# Mutating a minibinder against a Flavobacteriales glutamine amidotransferase domain

Target, a glutamine amidotransferase domain-containing protein from Flavobacteriales: MIYILDCGSSKTKFIHQMVDEYMECKTIPFFDFKNTHLTDAIGVIISGAPILITEENMGPYLEAIEWIKEVSIPLLGICFGHQLIGLQFGSLANKMKEDRDFQEIEVFEESRLFSRLPRVIEMQEDHCEFITVPQHFKLLASSDCCFNEAMEHKDKPIFSVQFHPEVSGNYGNILMENFLKVCV

Starting binder, a 69-residue minibinder: SEEDKMAIEQLLEMAKYLLENWPENENLHEDLQELVREYQDQKANDEITKEQIRKIRKLLIKLQKEVDQ

Folding the sequences together gives this model.
Amino acid sequence: MIYILDCGSSKTKFIHQMVDEYMECKTIPFFDFKNTHLTDAIGVIISGAPILITEENMGPYLEAIEWIKEVSIPLLGICFGHQLIGLQFGSLANKMKEDRDFQEIEVFEESRLFSRLPRVIEMQEDHCEFITVPQHFKLLASSDCCFNEAMEHKDKPIFSVQFHPEVSGNYGNILMENFLKVCV
Amino acid sequence: SEEDKMAIEQLLEMAKYLLENWPENENLHEDLQELVREYQDQKANDEITKEQIRKIRKLLIKLQKEVDQ
């Protein structure tokens, strides 16, 4: 089962629609994900959220995903999910200029996540916070507006993107398919 | 512009994070001092442009890749 953990994004339904074209998936509230789901999971996707990580009490979120340090289940974090994964591994976060609409993303590192994508892609943005690249991760992509647009764990199948592939058209579909291929 | 200033400040926070998390890497320290100098020169001349932000970003990407190894 591919689990989509809904953190409250209006875009979570588009994640579900994309994944459902390839594999059986289930969208559940982020805090409902339990050890019983984890034993059934072949991949996990964490959605965006209407949350400012520099203002919210992130303790409950970080506690809820402690399992990502212990298991090798493929994981993709999108927007808020990217930021949450970063925080779990030691990123710092701060506010930035609002980053909206389609933006040019430069991909400069090899990764399964960007297989069959060109080195410059356009992706939808909707955020105003950024994270540093934590230890044990490598930076995959950057833009003029946001330095850490995508990163990948060096030893685990953990990927995250600041942009929203679920609403970015064909490039977003290809990126999602690439993640799902890691799950099989 | 204020947007350009915010973009440069983000890059400086990334550079600070690199210095703090890899304190024993002397080559990284030299490269980051060059980045800070370029930003200070551009700010002192009141000449922060998108092209200069991109140049600083490319240098920081190079430094990030060195620690990603």

All structures and binding effects here are computed, and none is measured.

The binder meets the target mainly through helices 1 and 3. Helix 1 runs from target Lys97, across Phe130 and Thr132, to the Gly90–Leu92 loop and Gln135. Helix 3 runs from the acidic target residues Asp144 and Glu106, past Phe108, to Lys138, Leu139 and Lys154. Target Phe147 lies between the two helices and touches both.

Mutations are always in the binder. Each design is built on and compared with the baseline, the best design so far, which begins as the starting sequence.

## Glu3Met + Met6Ala + Asn21Glu + Asp68Phe

Predicted affinity falls. In helix 1, Met3 gives up the salt bridge to target Lys97, and the small Ala6 loses target Met96, while Glu21 still hydrogen-bonds to target Gln135. In helix 3, Phe68 rests against target Lys154 but lacks the aspartate's hydrogen bonds to that residue and the Leu139 backbone. Losses at both ends of the interface may contribute.

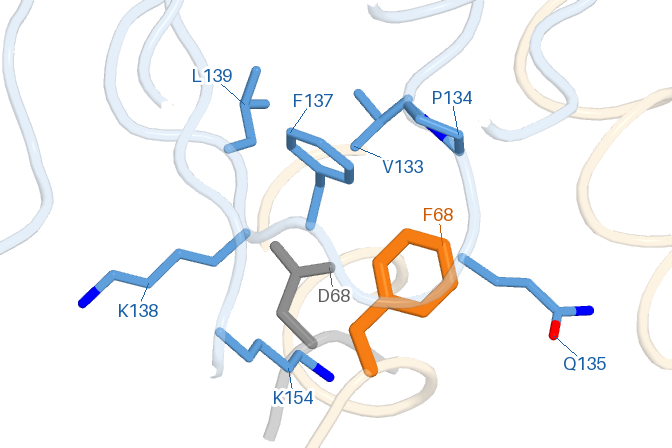
Asp68Phe near target Lys138, Leu139 and Lys154, with the old side chain in gray, the new one in orange and target residues in blue. Only one of the repeated predictions is pictured each time, with dashes for its possible hydrogen bonds; the description keeps to bonds found in a majority of the models.

## Glu3Asp + Met14Gln + Tyr17Phe + Asp68Glu

This set lowers predicted affinity and shifts the pose. Without a hydroxyl, Phe17 loses the hydrogen bond to the target Gly90 backbone and moves toward Ala93, Asn94 and Phe130. Gln14 bonds to the backbone of target Cys145 and Phe147, while binder Gln10 loses its Cys145 bond. Asp3 leaves the target, and Glu68 keeps the aspartate's contacts. The tyrosine hydroxyl may help hold helix 1 in register.

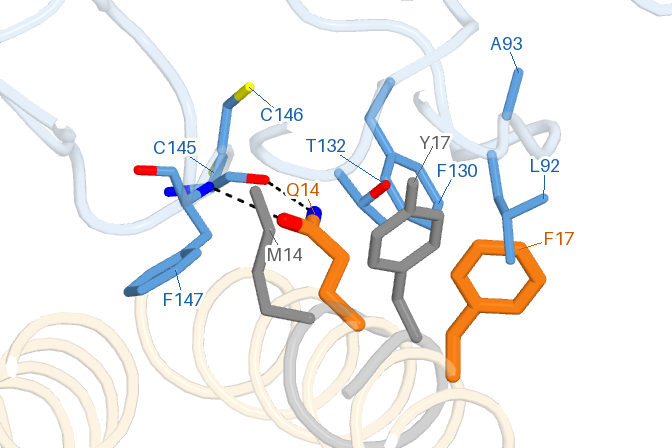
Tyr17Phe and Met14Gln near target Leu92, Phe130, Cys145 and Phe147, with the old binder laid onto the new pose.

## Tyr17Trp + Arg54Asn + Leu60Val + Asp68Val

Predicted affinity drops, again with a shifted pose. Trp17 also abandons target Gly90 for the region around Ala93 and Phe130. The short, neutral Asn54 loses the salt bridge to target Asp144, and Val68 trades its hydrogen bonds for contact with target Thr132 and Pro134. Val60 still touches target Phe147. Several polar anchors go together, so their costs cannot be separated.

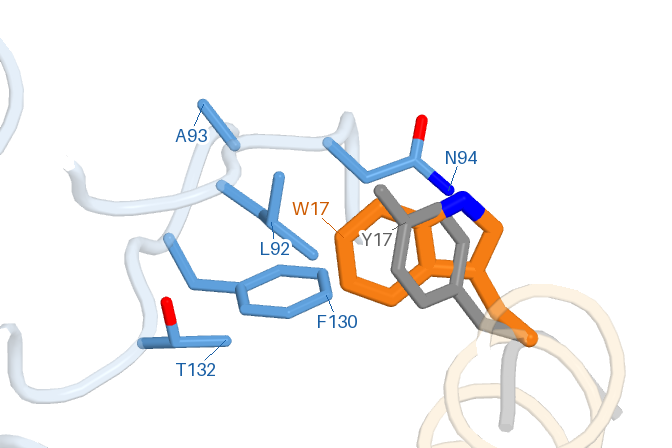
Tyr17Trp near target Leu92, Ala93, Asn94 and Phe130, with the old binder laid onto the new pose.

## Glu3Asp + Met6Thr + Tyr17Thr + Gln64Met

Here predicted affinity falls sharply. Thr17 only grazes the target surface that tyrosine covered, and binder Glu13 and Met14 lose target Asn94 and Phe130, respectively. Thr6 retains only target Met96. Asp3 keeps its salt bridge and Met64 adds target Phe147, so the likeliest cause is the loosened middle of helix 1. Threonine has a hydroxyl, but much less reach than tyrosine.

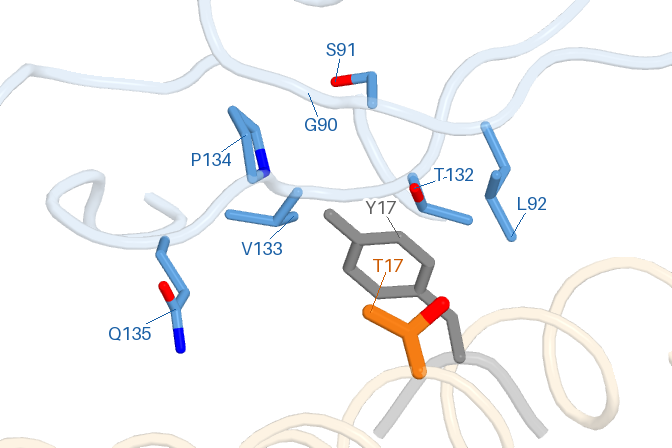
Tyr17Thr beside target Gly90, Leu92, Thr132 and Pro134.

## Gln10Leu + Met14Ser + Gln64Asn + Lys65Tyr

The fall in predicted affinity is large, and the binder can no longer be placed reliably. Only the old contacts offer clues. Leucine cannot reproduce Gln10's hydrogen bonds to the target Cys145 and Phe147 backbone, and serine has little of the bulk Met14 laid against target Phe130 and Phe147. In helix 3, Asn64 shortens a side chain touching target Val133 and Leu139, and Tyr65 removes the charge paired with target Glu109.

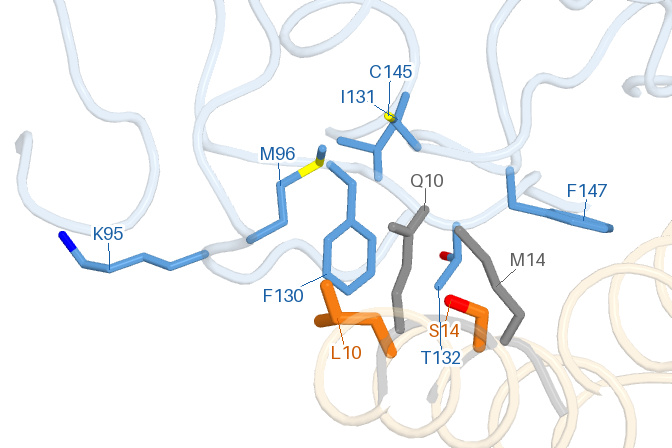
Gln10Leu and Met14Ser near target Phe130, Cys145 and Phe147, with the variant laid onto the baseline pose.

## Tyr17Leu + Asp68Glu

Predicted affinity falls with this pair. Leu17 touches target Leu92 and Thr132 but loses Gly90, Ser91 and Pro134, and binder Asn21 loses its hydrogen bond to target Gln135. Glu68 preserves the aspartate's interactions, and binder Lys65 gains a bond to the target Leu139 backbone. That points to position 17, where hydrophobicity alone seems insufficient.

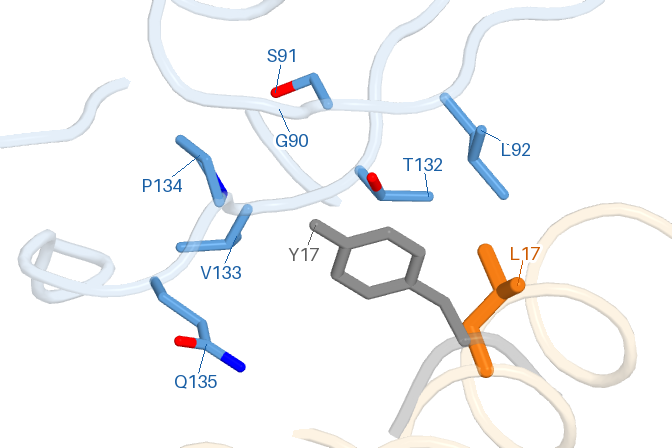
Tyr17Leu beside target Gly90, Leu92, Thr132 and Pro134.

## Tyr17Ile + Asp68Glu

The result is again lower predicted affinity. Ile17 reaches only target Leu92 and Thr132, and binder Asn21 and Trp22 both let go of target Gln135. Glu68 behaves as before. Neither aliphatic isomer replaces tyrosine's combination of a broad ring and a hydrogen-bonding tip.

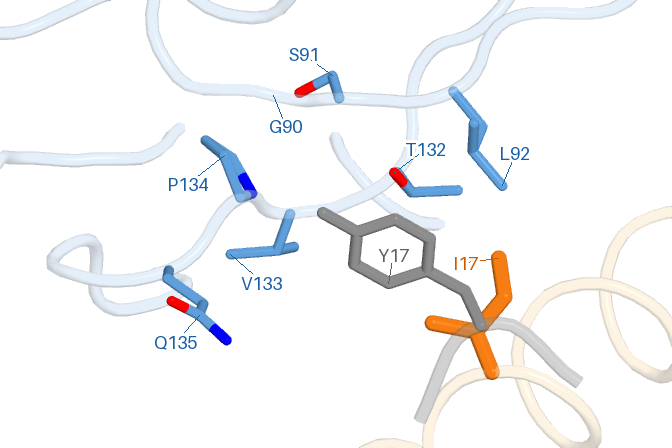
Tyr17Ile beside target Leu92, Thr132, Pro134 and Gln135.

## Gln10Met + Glu13Asp

Predicted affinity is about unchanged, and the baseline stays. Met10 loses the backbone hydrogen bonds but lies against target Phe130, Cys146 and Phe147. Asp13 still bonds to target Asn94 and touches Phe130. Nonpolar contact may compensate at position 10, whose hydrogen bonds appear dispensable in this setting.

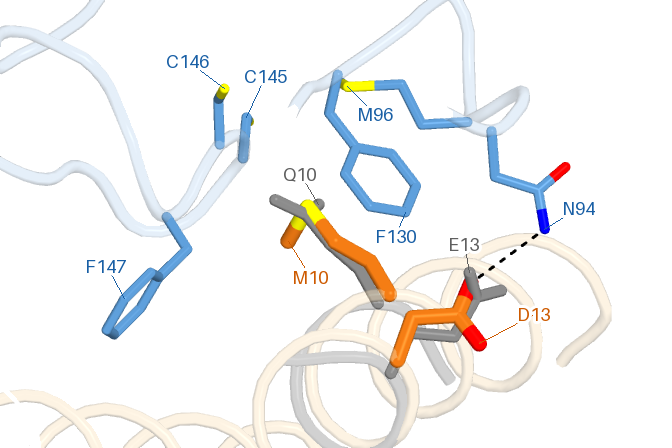
Gln10Met and Glu13Asp near target Asn94, Phe130, Cys146 and Phe147.

## Glu3Asp + Asp68Leu

Predicted affinity declines. Asp3 maintains the salt bridge to target Lys97. Leu68 keeps the main-chain bond to target Lys154, but turns to Val133 and loses Lys138 and the hydrogen bond to Leu139. Binder Asn21 and Gln64 also lose contacts. A carboxylate probably suits position 68 better, since it can accept a backbone hydrogen bond between the target's lysines.

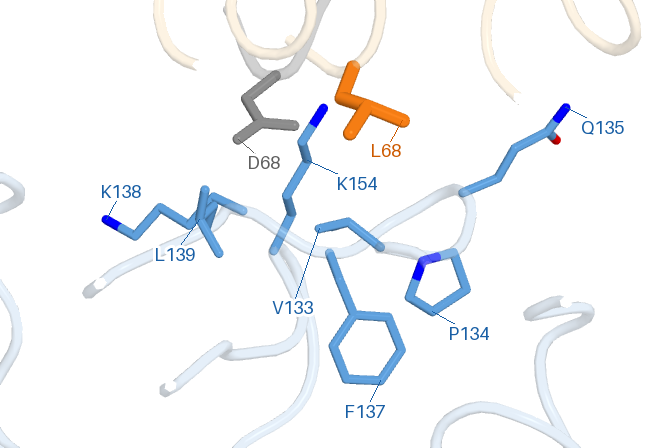
Asp68Leu near target Val133, Lys138, Leu139 and Lys154.

## Gln10Tyr + Leu11Phe + Met14Phe + Arg57Asn

Predicted affinity falls steeply, leaving no trustworthy model of the complex. Arg57 formed salt bridges with target Glu106 and Asp144 and hydrogen bonds with Ser142 and the Ser143 backbone. Asparagine has neither the charge nor the length for that network. The new rings on helix 1 might also crowd target Phe130 and Phe147.

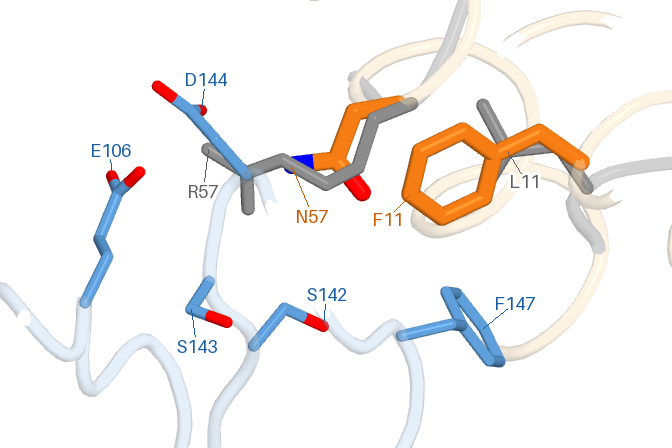
Arg57Asn and Leu11Phe near target Glu106, Ser142, Asp144 and Phe147.

## Glu13Trp + Asn21Leu + Arg54Lys + Ile61Lys

These mutations bring a large drop in predicted affinity. Trp13 spreads over target Leu92, Asn94, Phe130 and Thr132, but neighbouring binder Tyr17 loses target Gly90 and Pro134, perhaps displaced by the bulky indole. Leu21 leaves target Gln135. Lys54 retains the salt bridge to target Asp144. Lys61 gains one to target Glu106, though its charge may sit poorly beside Phe108 and Phe147.

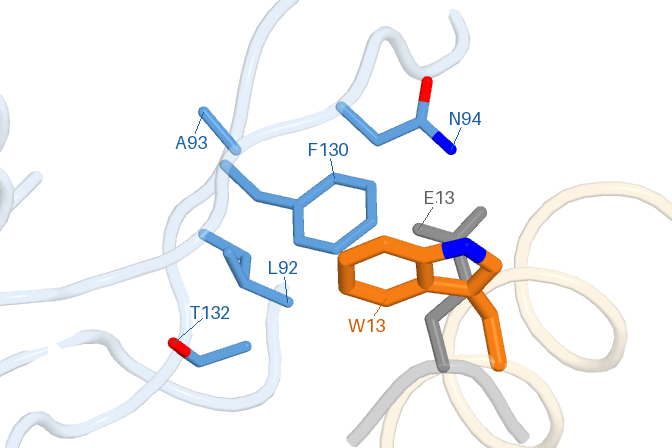
Glu13Trp beside target Leu92, Asn94, Phe130 and Thr132.

## Met14Gln + Ile53Leu + Arg57Leu + Leu60Phe

Predicted affinity plunges, and the binder's position is uncertain. Leucine cannot supply Arg57's salt bridges or hydrogen bonds, and Phe60 adds bulk where leucine met target Phe147. Met14 also lay against that ring, whereas Ile53 only brushed target Asp144. Both designs lacking Arg57 fare very poorly, which implicates it without isolating it.

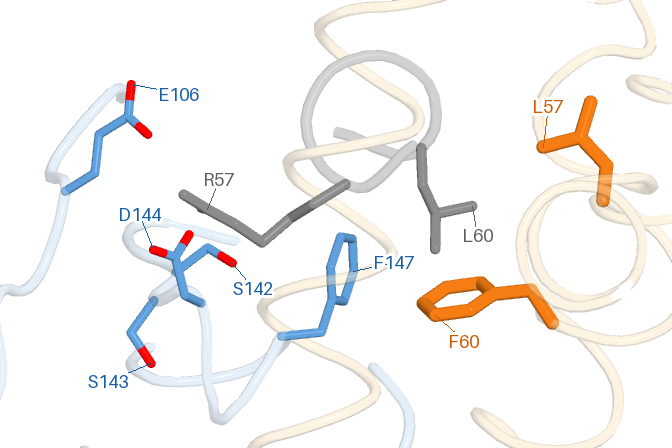
Arg57Leu and Leu60Phe near target Glu106, Asp144 and Phe147, with the variant laid onto the baseline pose.

## Glu13Phe + Val67Ala

Predicted affinity rises, and both mutations enter the baseline. Phe13 gives up the hydrogen bond to target Asn94 but covers Leu92, Ala93, Asn94, Phe130 and Thr132. Unlike in the Trp13 design, binder Tyr17 keeps its hold. Binder Gln64 also gains target Phe147. Val67 hardly reached target Lys154 and Ala67 makes no lasting contact, so burial of the new ring is the likelier explanation, though it is not tested alone.

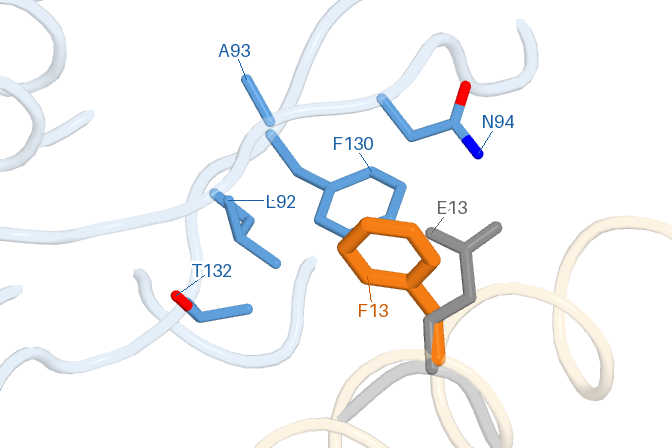
Glu13Phe beside target Leu92, Ala93, Asn94, Phe130 and Thr132.

## Met14Phe + Gln69Arg

There is little change in predicted affinity, so neither mutation is kept. Phe14 retains methionine's contacts with target Phe130, Ile131, Thr132 and Phe147 and adds Asn148. At the C-terminus, Arg69 only skims target Lys154, as glutamine did. Position 14 seems to have room for a ring, with no evident benefit.

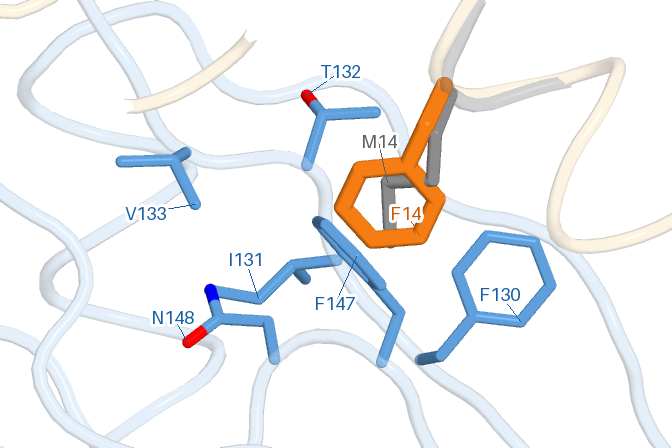
Met14Phe among target Phe130, Ile131, Thr132, Phe147 and Asn148.

## Glu3Gln + Arg54Ile + Ile61Tyr + Gln69Phe

Predicted affinity goes down. Ile54 loses the salt bridge to target Asp144. Tyr61 still touches target Phe108 and Phe147 and adds a hydrogen bond to Glu109, but binder Arg57 loses its bond to target Ser142, and binder Lys58 its salt bridge to target Glu106. The larger ring may disturb this charged network. Gln3 stays against target Lys97, and Phe69 is off the interface.

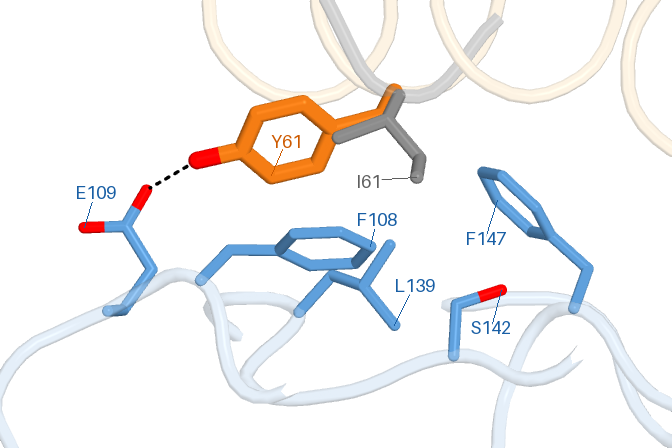
Ile61Tyr near target Phe108, Glu109, Ser142 and Phe147.

## Trp22Ile + Arg54His

Predicted affinity holds roughly level, and the baseline is retained. Ile22, in the loop after helix 1, loses target Gln135, and His54 no longer forms a salt bridge with target Asp144. Binder Lys65 also loses its pairing with target Glu109. These contacts appear to contribute little, so losing Arg54 probably does not by itself explain the earlier falls.

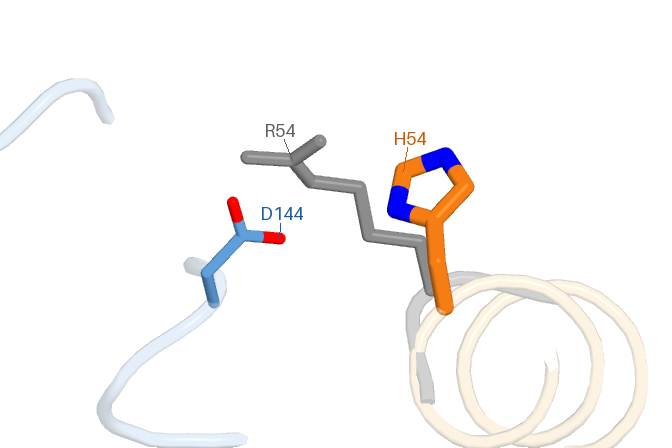
Arg54His beside target Asp144.

## Met14Gln + Trp22Tyr + His29Gln + Asp46Gly

Predicted affinity rises, and all four mutations are carried forward. Gln14 gives up target Phe130 and Ile131, stays against Thr132 and Phe147, and hydrogen-bonds to the Val133 backbone. Tyr22 keeps target Gln135, against which binder Asn21 now also rests. Gln29 in helix 2 and Gly46 in a loop make no stable target contact, so contacts cannot explain any effect they have.

The new hydrogen bond is a plausible contributor. However, Gln14 also appears in two designs with lower predicted affinity, lacking Tyr17 or Arg57, so any benefit seems to depend on context.

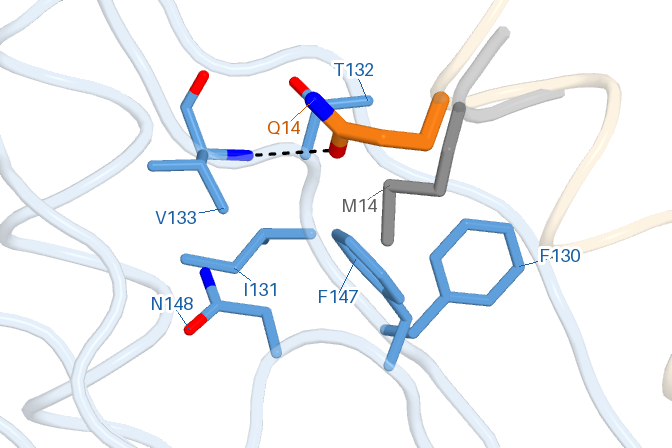
Met14Gln near target Phe130, Thr132, Val133 and Phe147.

## The best design

The best design carries Glu13Phe + Met14Gln + Trp22Tyr + His29Gln + Asp46Gly + Val67Ala. Its predicted affinity exceeds that of the start, and its interface is modelled with confidence.

Final sequence: SEEDKMAIEQLLFQAKYLLENYPENENLQEDLQELVREYQDQKANGEITKEQIRKIRKLLIKLQKEADQ

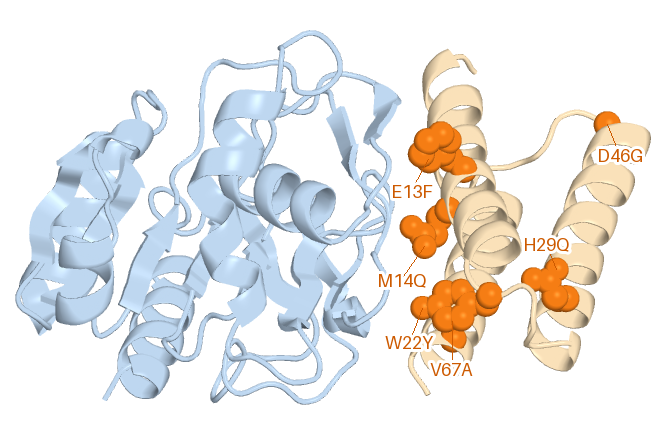
The final complex, with the target in pale blue, the binder in pale orange and side chains that differ from the start as orange spheres.

## What this target wants from a binder

On helix 1, the predictions favor phenylalanine at position 13, covering the target patch around Leu92 and Phe130, and tyrosine at 17, whose ring meets target Thr132 and Pro134 while its hydroxyl reaches Gly90. Positions 10 and 14 appear to accept sizeable side chains of either polarity: glutamine or methionine at 10, and glutamine, methionine or phenylalanine at 14. The best design uses glutamine at both to bond with the target backbone.

On helix 3, they favor arginine at 57 for target Glu106 and Asp144, and a carboxylate at 68 for the target Leu139 backbone. Aliphatic residues at binder positions 11, 60 and 61 surround target Phe147. Positions 22 and 54 look more permissive.

The predictions argue against replacing Tyr17 or Arg57, putting a hydrophobic residue at 68, or putting lysine or tyrosine at 61. Tryptophan at 13 may be too large. Because every design changes several residues, these preferences are inferences, best supported where they recur.